Scientist: How does a small protein grip a surface where oily side chains sit among glutamates and lysines? That is the problem at this site on N-(5'-phosphoribosyl)anthranilate isomerase from Bacillus licheniformis.

The target sequence is: MKKPSLKYCGIHSLEDLKVTARSKADYLGFIFAESKRSVDPADVKRWCGETDTPGKKLVGVFVNENMSRMAEIVKDAGLDVIQLHGDETAADIKRLKSMTDCEIWKALPHGNDTVQSMASFAPYIDGYVIDSSVKGMRGGTGVSFSWDSVPLYIDAAQREGKRLFIAGGVNPDTIADLLKRRPPGIDLASGIEERGRKSEKLISLLEERMFEHVFISE

The starting binder, 63 residues long, is: MPDLTPEQLRARRRREGKRILRTLFLAVITGVTPEGQPFTLSPEARRAAIAALWDAYEFLEAN

Modelled complex:
Amino acid sequence: MKKPSLKYCGIHSLEDLKVTARSKADYLGFIFAESKRSVDPADVKRWCGETDTPGKKLVGVFVNENMSRMAEIVKDAGLDVIQLHGDETAADIKRLKSMTDCEIWKALPHGNDTVQSMASFAPYIDGYVIDSSVKGMRGGTGVSFSWDSVPLYIDAAQREGKRLFIAGGVNPDTIADLLKRRPPGIDLASGIEERGRKSEKLISLLEERMFEHVFISE
Amino acid sequence: MPDLTPEQLRARRRREGKRILRTLFLAVITGVTPEGQPFTLSPEARRAAIAALWDAYEFLEAN
């Protein structure tokens, strides 16, 4: 079985960056939008100057941000990917592609129209992030994003030749169930945090359970 | 019998290497060697061992 790509998002301190730089993540995410995990671009530039991140790609997460501003931030901080998590249109993305060499990913909520949305964005993006929760709600109604839909999103992304990450409700206790669906990529933030900070203990536990699943399923 | 191609040899080495890593992983999580001898790792040493096994696995996949 091929190992899924791993993204740890919401890095919001130098210590978070140091902890995740030592992890098995392939992607490290910074949020430049209003959030309890939001960061200042100047701080990210400084942290990345102080901490080596070998083998990691850096992702900037934006919500309805000005295109020139996004291009400026990612160039100045040396980021590799722009993740759009708002209401950005295909026309916006087409313009943004002319302004940067970064990969561009579009985050989409899980839902009945998601495959159609994936198709509409496909000509302009390099990847998708499918988020299982609206405003982070998993199990708040007793029902959460069913990972039985993950194969549907895999087929849609493969038809377009795009990266795919599955997000929402991922933690050491749920990761094995998600891996049964063979996602090509996994994205998480709070599932590896304690007291609002990245936890080396939870990261190690998550990665142990991922590694166990890869061996057992072979 | 024809010799294995370079790709066939790499595939066989990957399979054999993964079998060894699985044996070592099971020893780390159970605290028992393949020969049945108990041993103890500190939590830090256990994490380091699993990380090393992950690195070795990725090496086998790439080569």

Colleague: It has to cover nonpolar surface without stranding charges away from water or a partner. All the structures and binding effects we discuss are computed predictions, not laboratory measurements. The starting binder has no reliable placement on the target.

Scientist: Is there any binding penalty from Phe25Tyr with Ile29Lys?

Colleague: None; the prediction is a bonus. On the binder's first helix, Tyr25 rests against target Phe211, Glu212 and Ile216, while Lys29 forms a salt bridge with target Glu212, which isoleucine cannot do. Either mutation may contribute, and this design becomes the current lead.

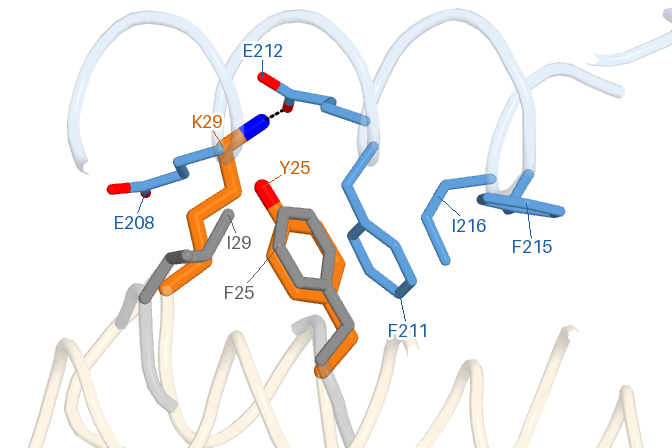
Phe25Tyr and Ile29Lys, with old side chains gray, new ones orange, and target Glu208, Phe211, Glu212, Phe215 and Ile216 blue. Each close-up shows one of several predicted models, with close polar atoms joined by dashes; the discussion ignores those that don't recur across predictions.

Scientist: Rate Gln8Glu, Thr40Ser, Leu53Val and Trp54Met together: helps, hurts, or neutral?

Colleague: Helps, by prediction, so all four stay. On the binder's second helix, bulky Trp54 touches target Lys3, Lys24, Glu207, Met210, Phe211 and Phe215; flexible Met54 meets target Lys24, Glu208 and Phe211. Binder position 53 loses target Phe211, and positions 8 and 40 make no lasting contact. Binder Lys29 gains a salt bridge to target Glu208, so the smaller side chains may let the helices seat better.

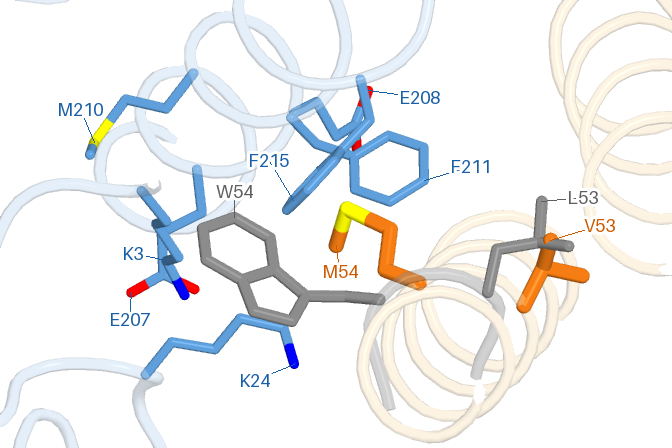
Trp54Met and Leu53Val with target residues including Lys24, Glu208 and Phe211.

Scientist: True or false: Ile50His with Tyr57Ile would cost some binding.

Colleague: True, and the predicted loss is large. In the current lead's second helix, Ile50 lies against target Glu208, and Tyr57 covers target Phe211 and Phe215 and hydrogen-bonds to the latter's backbone. The variant cannot be placed reliably, perhaps because it gives up both an aromatic ring and a nonpolar support.

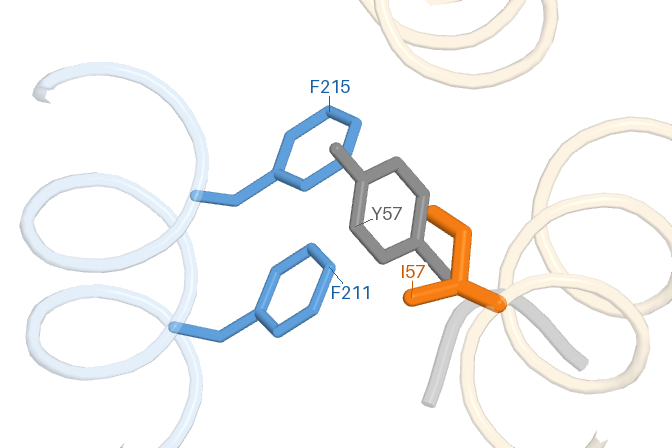
Tyr57Ile with target Phe211 and Phe215.

Scientist: After Arg22Val, does the binder hold on more or less avidly?

Colleague: More avidly, the model suggests, and the mutation is kept. Both side chains touch target Ile216 from the first helix, and a compact hydrocarbon plausibly suits that partner better than a long, charged one. The gain comes even though binder Tyr57 loses its backbone hydrogen bond.

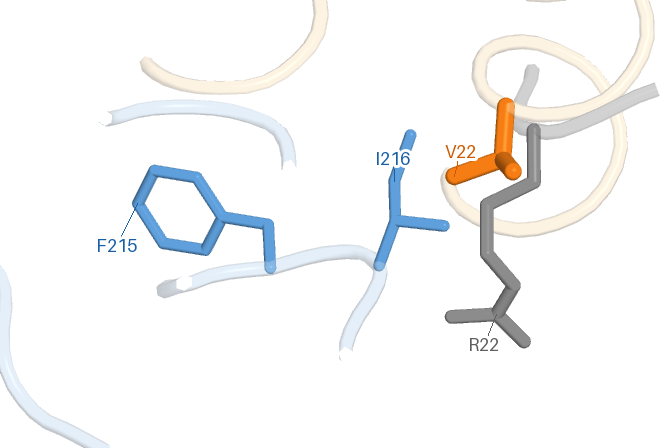
Arg22Val with target Phe215 and Ile216.

Scientist: In which direction do Lys29Ala and Ser40Gly shift affinity?

Colleague: Downward; predicted affinity drops, so neither stays. Alanine forfeits the salt bridges to target Glu208 and Glu212, and a new contact between binder Arg47 and target Glu200 apparently fails to compensate. The lost charge is the likely cause, although glycine could also loosen the binder's loop, where position 40 stays off the target.

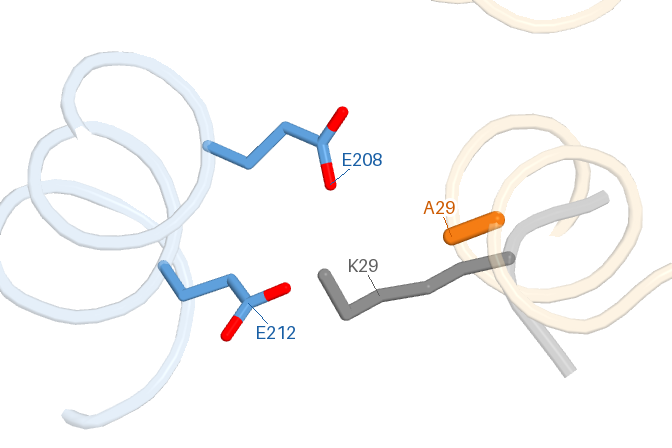
Lys29Ala with target Glu208 and Glu212.

Scientist: What do Lys29Arg, Ala48Phe, Met54Lys and Asp55Ala do to the strength of the complex?

Colleague: They weaken it greatly in the prediction, leaving no dependable arrangement. In the current lead, Met54 touches target Lys24 and Asp55 forms a salt bridge with it, so adding a positive charge while removing a negative one could cause repulsion. The swap at the binder's salt-bridging Lys29 and the added bulk at its noncontacting Ala48 cannot be judged separately.

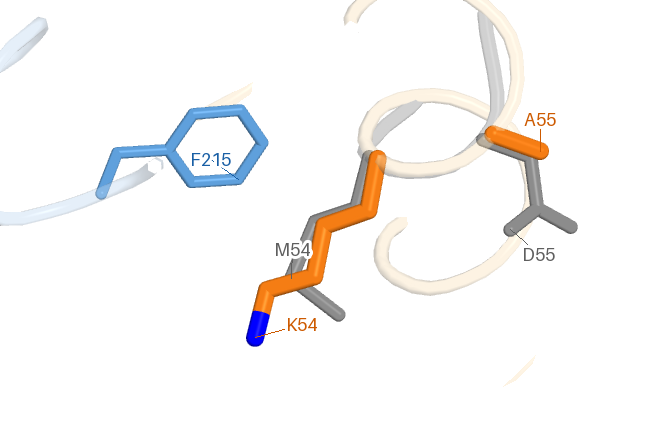
Met54Lys and Asp55Ala with target Phe215, the old binder superimposed on the new pose.

Scientist: Does Thr33Asp carry a binding penalty?

Colleague: None is predicted, and no bonus either. This binder loop position has no persistent target contact with either residue. Binder Tyr57 regains its backbone hydrogen bond without evident benefit, and the current lead keeps threonine.

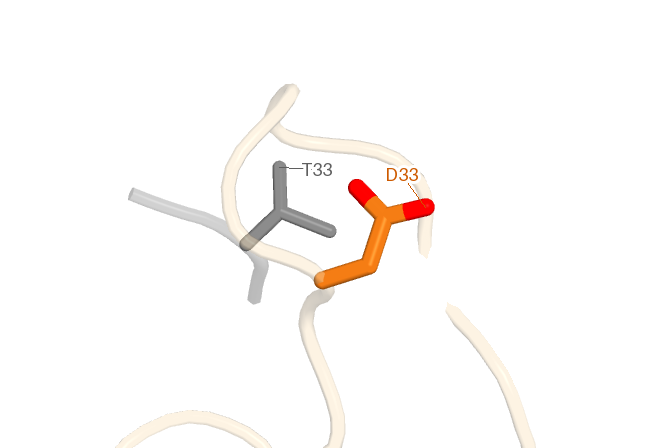
Thr33Asp, with no target residue near enough to draw.

Scientist: Does Tyr25Phe help, hurt, or come out neutral?

Colleague: Neutral, as modelled, so tyrosine stays. In the current lead it hydrogen-bonds to target Glu212. Phenylalanine loses that bond but still lies against target Phe211, Glu212 and Ile216, and adds Glu208, while binder Lys29 loses its bridge to that glutamate. The ring seems to matter more than the hydroxyl.

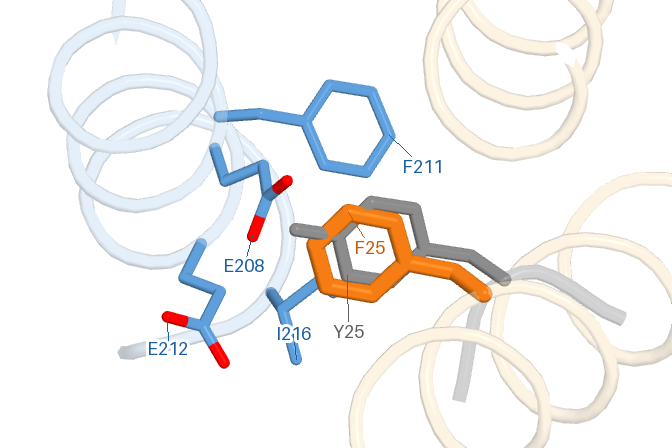
Tyr25Phe with target Glu208, Phe211, Glu212 and Ile216.

Scientist: True or false: Met54Val with Tyr57Phe would sacrifice binding.

Colleague: True; much of the predicted binding goes. Binder Val54 keeps target Phe211 but no longer reaches Lys24 or Glu208. Binder Phe57 still covers target Phe211 and Phe215, yet its neighbour Glu58 stops resting against target Lys3 and Phe215. Short, branched valine may fill the space poorly, though the missing hydroxyl could also count.

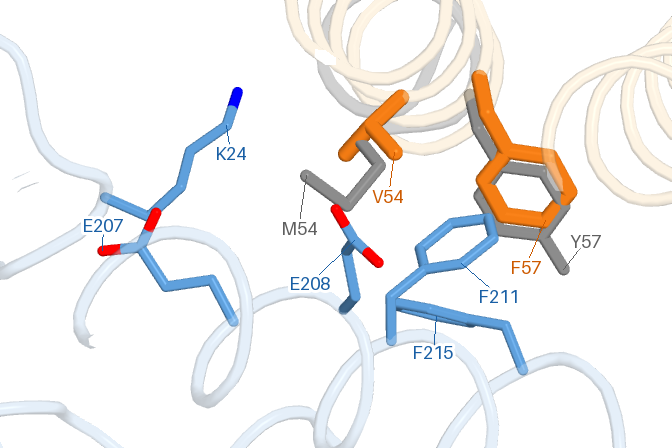
Met54Val and Tyr57Phe with target Lys24, Glu207, Glu208, Phe211 and Phe215.

Scientist: With Leu26Trp and Arg47Tyr, is binding more or less avid?

Colleague: More avid, by prediction, and this becomes the current lead. On the first helix, Leu26 has no steady partner, whereas Trp26 reaches target Glu212. On the second, Arg47 touches target Ser204, while Tyr47 spreads across Glu200 and Lys201 as well. Both rings probably cover the hydrocarbon stems of charged side chains, though this step does not separate their contributions.

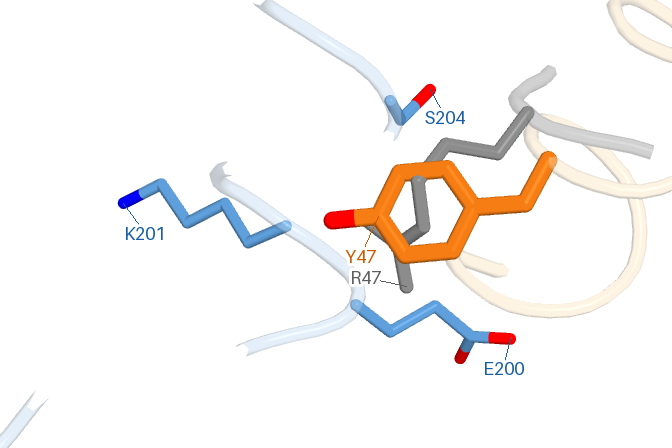
Arg47Tyr with target Glu200, Lys201 and Ser204.

Scientist: Which way does affinity move with Trp26Asn, Tyr47Arg, Tyr57Trp and Glu58Trp?

Colleague: Steeply downward, as computed. Binder Asn26 loses target Glu212, Arg47 only grazes target Ser204, and replacing Glu58 removes salt bridges to target Lys3 and Lys24. The binder shifts, with both new tryptophans touching target Val214 while its Val22 and Tyr25 leave target Ile216. The larger rings may be pushing it out of register.

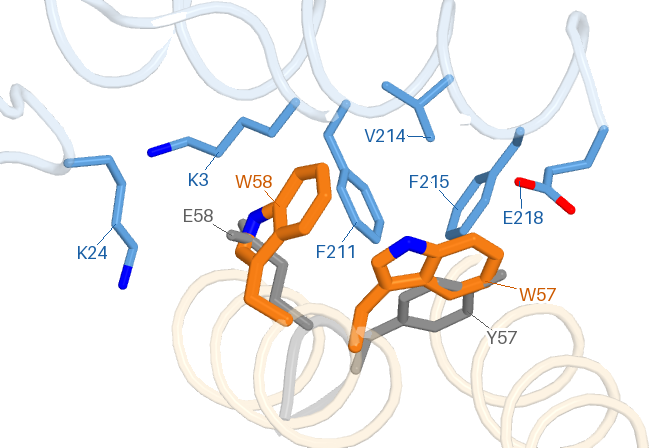
Tyr57Trp and Glu58Trp with target Lys3, Lys24, Phe211, Val214, Phe215 and Glu218.

Scientist: How do Tyr47Ala and Met54Lys affect the strength of the complex?

Colleague: They are expected to weaken it severely, and no trustworthy placement emerges. Alanine is too short to replace tyrosine across target Glu200, Lys201 and Ser204. Lysine brings a positive charge where methionine lies against target Lys24, Glu207 and Phe211. Either could be responsible.

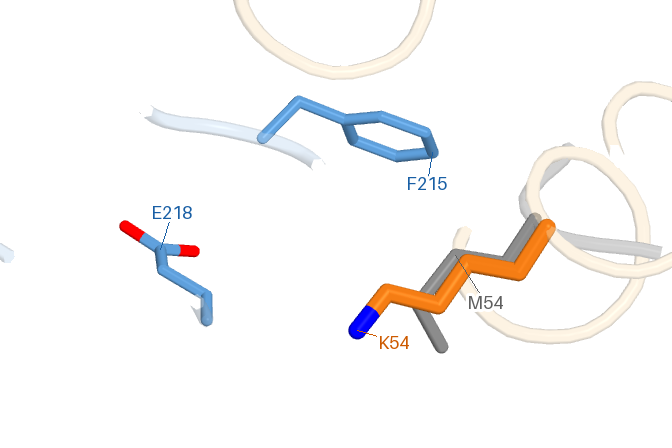
Met54Lys with target Phe215 and Glu218, the old binder overlaid on the new pose.

Scientist: Any penalty from Val22Arg, Trp26Arg, Lys29Ala and Tyr47Asp?

Colleague: Yes, a heavy predicted penalty. Binder Arg22 still touches target Ile216, and Arg26 trades target Glu212 for a hydrogen bond to the Ile216 backbone and a salt bridge with Glu218. But binder positions 29 and 47 lose their partners, and those losses may outweigh the new polar contacts.

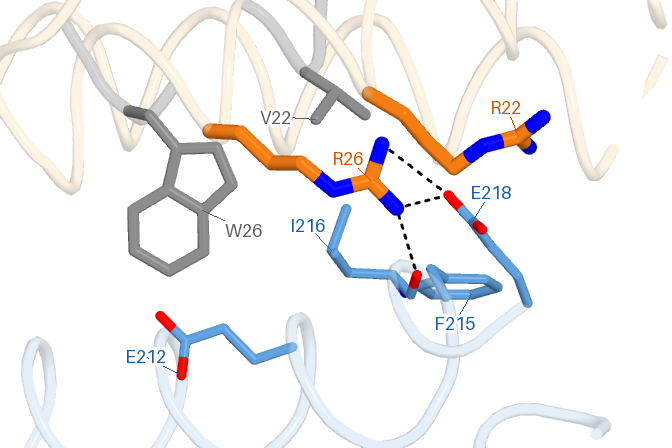
Trp26Arg and Val22Arg with target Glu212, Phe215, Ile216 and Glu218.

Scientist: How would you rate Tyr47Arg with Met54Tyr: helpful, harmful, or neutral?

Colleague: Very harmful to modelled binding. Binder Arg47 keeps only target Ser204. Binder Tyr54 retains methionine's partners and adds target Phe215, but binder Glu58 no longer lies against target Lys3 and Phe215, which suggests crowding. Reduced coverage at position 47 may share the blame.

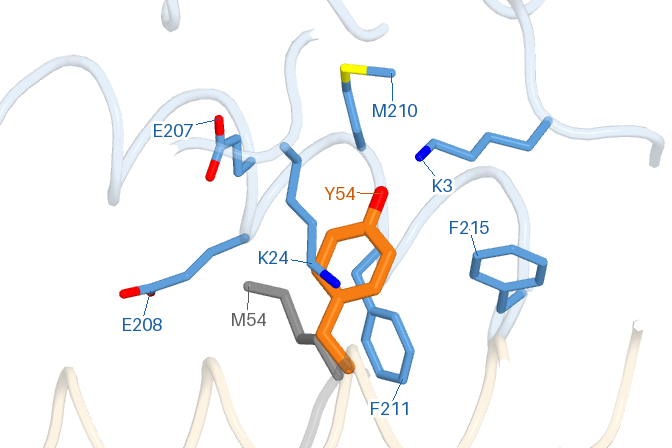
Met54Tyr with target residues including Lys3, Lys24, Glu207, Phe211 and Phe215.

Scientist: True or false: Ile50Phe, Met54Ile, Tyr57Met and Glu58Phe would cost binding.

Colleague: True, a great deal by prediction, and the binder's position becomes uncertain. All four original residues face the target from the second helix. The replacements are hydrophobic, but they alter the shapes at 50 and 54, remove the ring over target Phe211 and Phe215, and erase the charge paired with target Lys3 and Lys24. Oiliness alone appears insufficient.

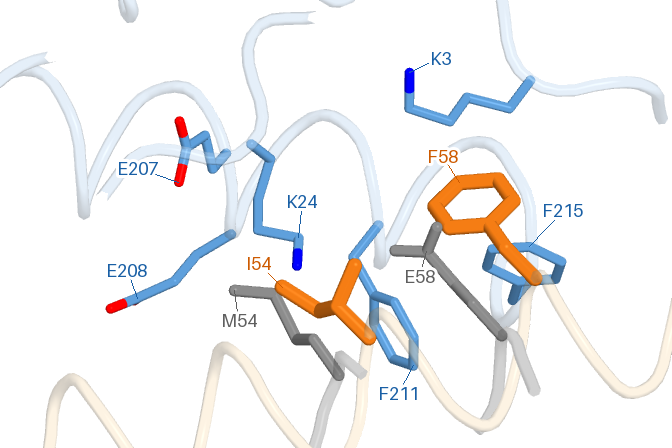
Met54Ile and Glu58Phe with target Lys3, Lys24, Glu207, Glu208, Phe211 and Phe215.

Scientist: After Tyr25Arg and Trp26His, does it bind more or less avidly?

Colleague: Far less avidly, the prediction suggests, with no convincing placement. The current lead's Tyr25 spans target Glu208, Phe211, Glu212 and Ile216, and its Trp26 also covers Glu212. Arginine might complement those glutamates, but this more polar pair probably cannot reproduce the broad aromatic packing.

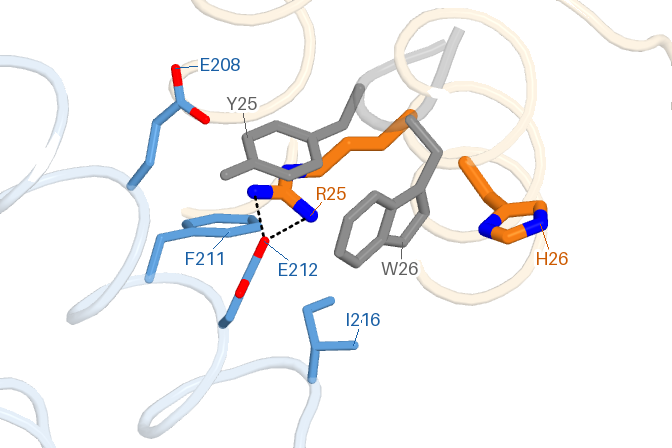
Tyr25Arg and Trp26His with target Glu208, Phe211, Glu212 and Ile216.

Scientist: Predict the direction of the affinity shift for Tyr25His with Ile50Asn.

Colleague: Downward; expected affinity falls sharply. Binder Tyr25 and Ile50 both meet target Glu208 from different helices, and smaller, more polar replacements may undo that shared surface. With no reliable arrangement for the variant, its contacts cannot confirm this.

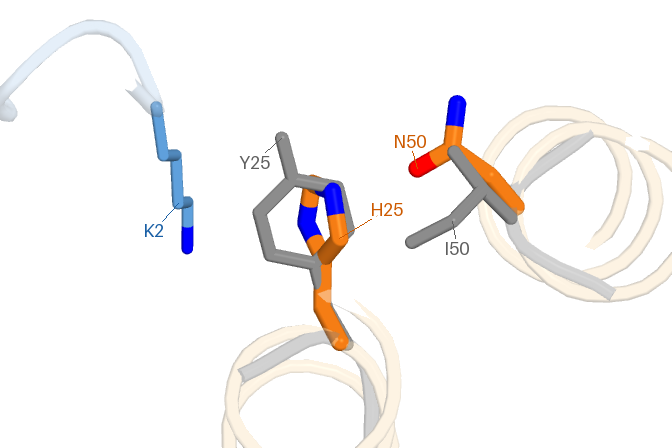
Tyr25His and Ile50Asn with target Lys2, the old binder superimposed on the new pose.

Scientist: Which design comes out best overall?

Colleague: The one from the Leu26Trp and Arg47Tyr step, which also carries Gln8Glu, Arg22Val, Phe25Tyr, Ile29Lys, Thr40Ser, Leu53Val and Trp54Met. It is predicted to bind far better than the start, though confidence in its interface is only moderate.

Its sequence is: MPDLTPEELRARRRREGKRILVTLYWAVKTGVTPEGQPFSLSPEARYAAIAAVMDAYEFLEAN

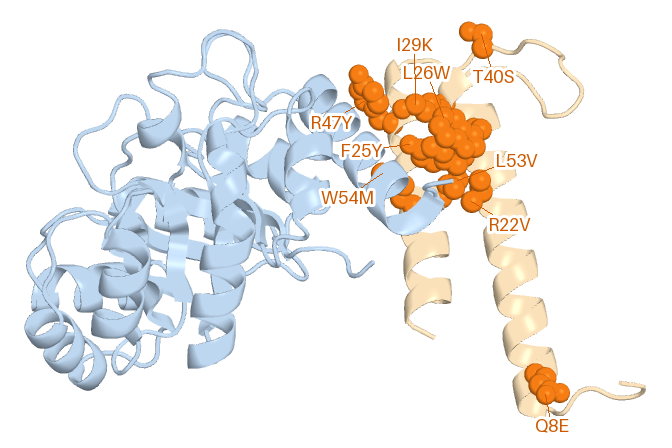
The whole final complex, with the target pale blue, the binder pale orange, and side chains that differ from the start as orange spheres.

Scientist: So what does this target want from a binder?

Colleague: The predictions favor a fitted nonpolar centre bordered by complementary charges. On the binder's first helix, that means a small hydrophobic residue at 22 against target Ile216, tyrosine or phenylalanine at 25 over target Phe211, and tryptophan at 26 against target Glu212. On the second, they favor tyrosine at 47 across target Glu200, Lys201 and Ser204, isoleucine at 50, flexible methionine at 54, and tyrosine at 57 over target Phe211 and Phe215. Around these, binder Lys29 pairs with target Glu208 and Glu212, binder Arg46 with Glu208, binder Asp55 with target Lys24, and binder Glu58 with both Lys3 and Lys24 of the target.

The predictions disfavor designs that strip away the charges at binder positions 29, 55 or 58, make 25 or 50 more polar, replace the tyrosine at 47 or 57, or put a charged, branched or aromatic residue at 54. Most of those mutations come in groups, so the individual preferences are inferences. At the interface, only the benefit of valine over arginine at 22 and the tolerance for phenylalanine at 25 rest on single mutations.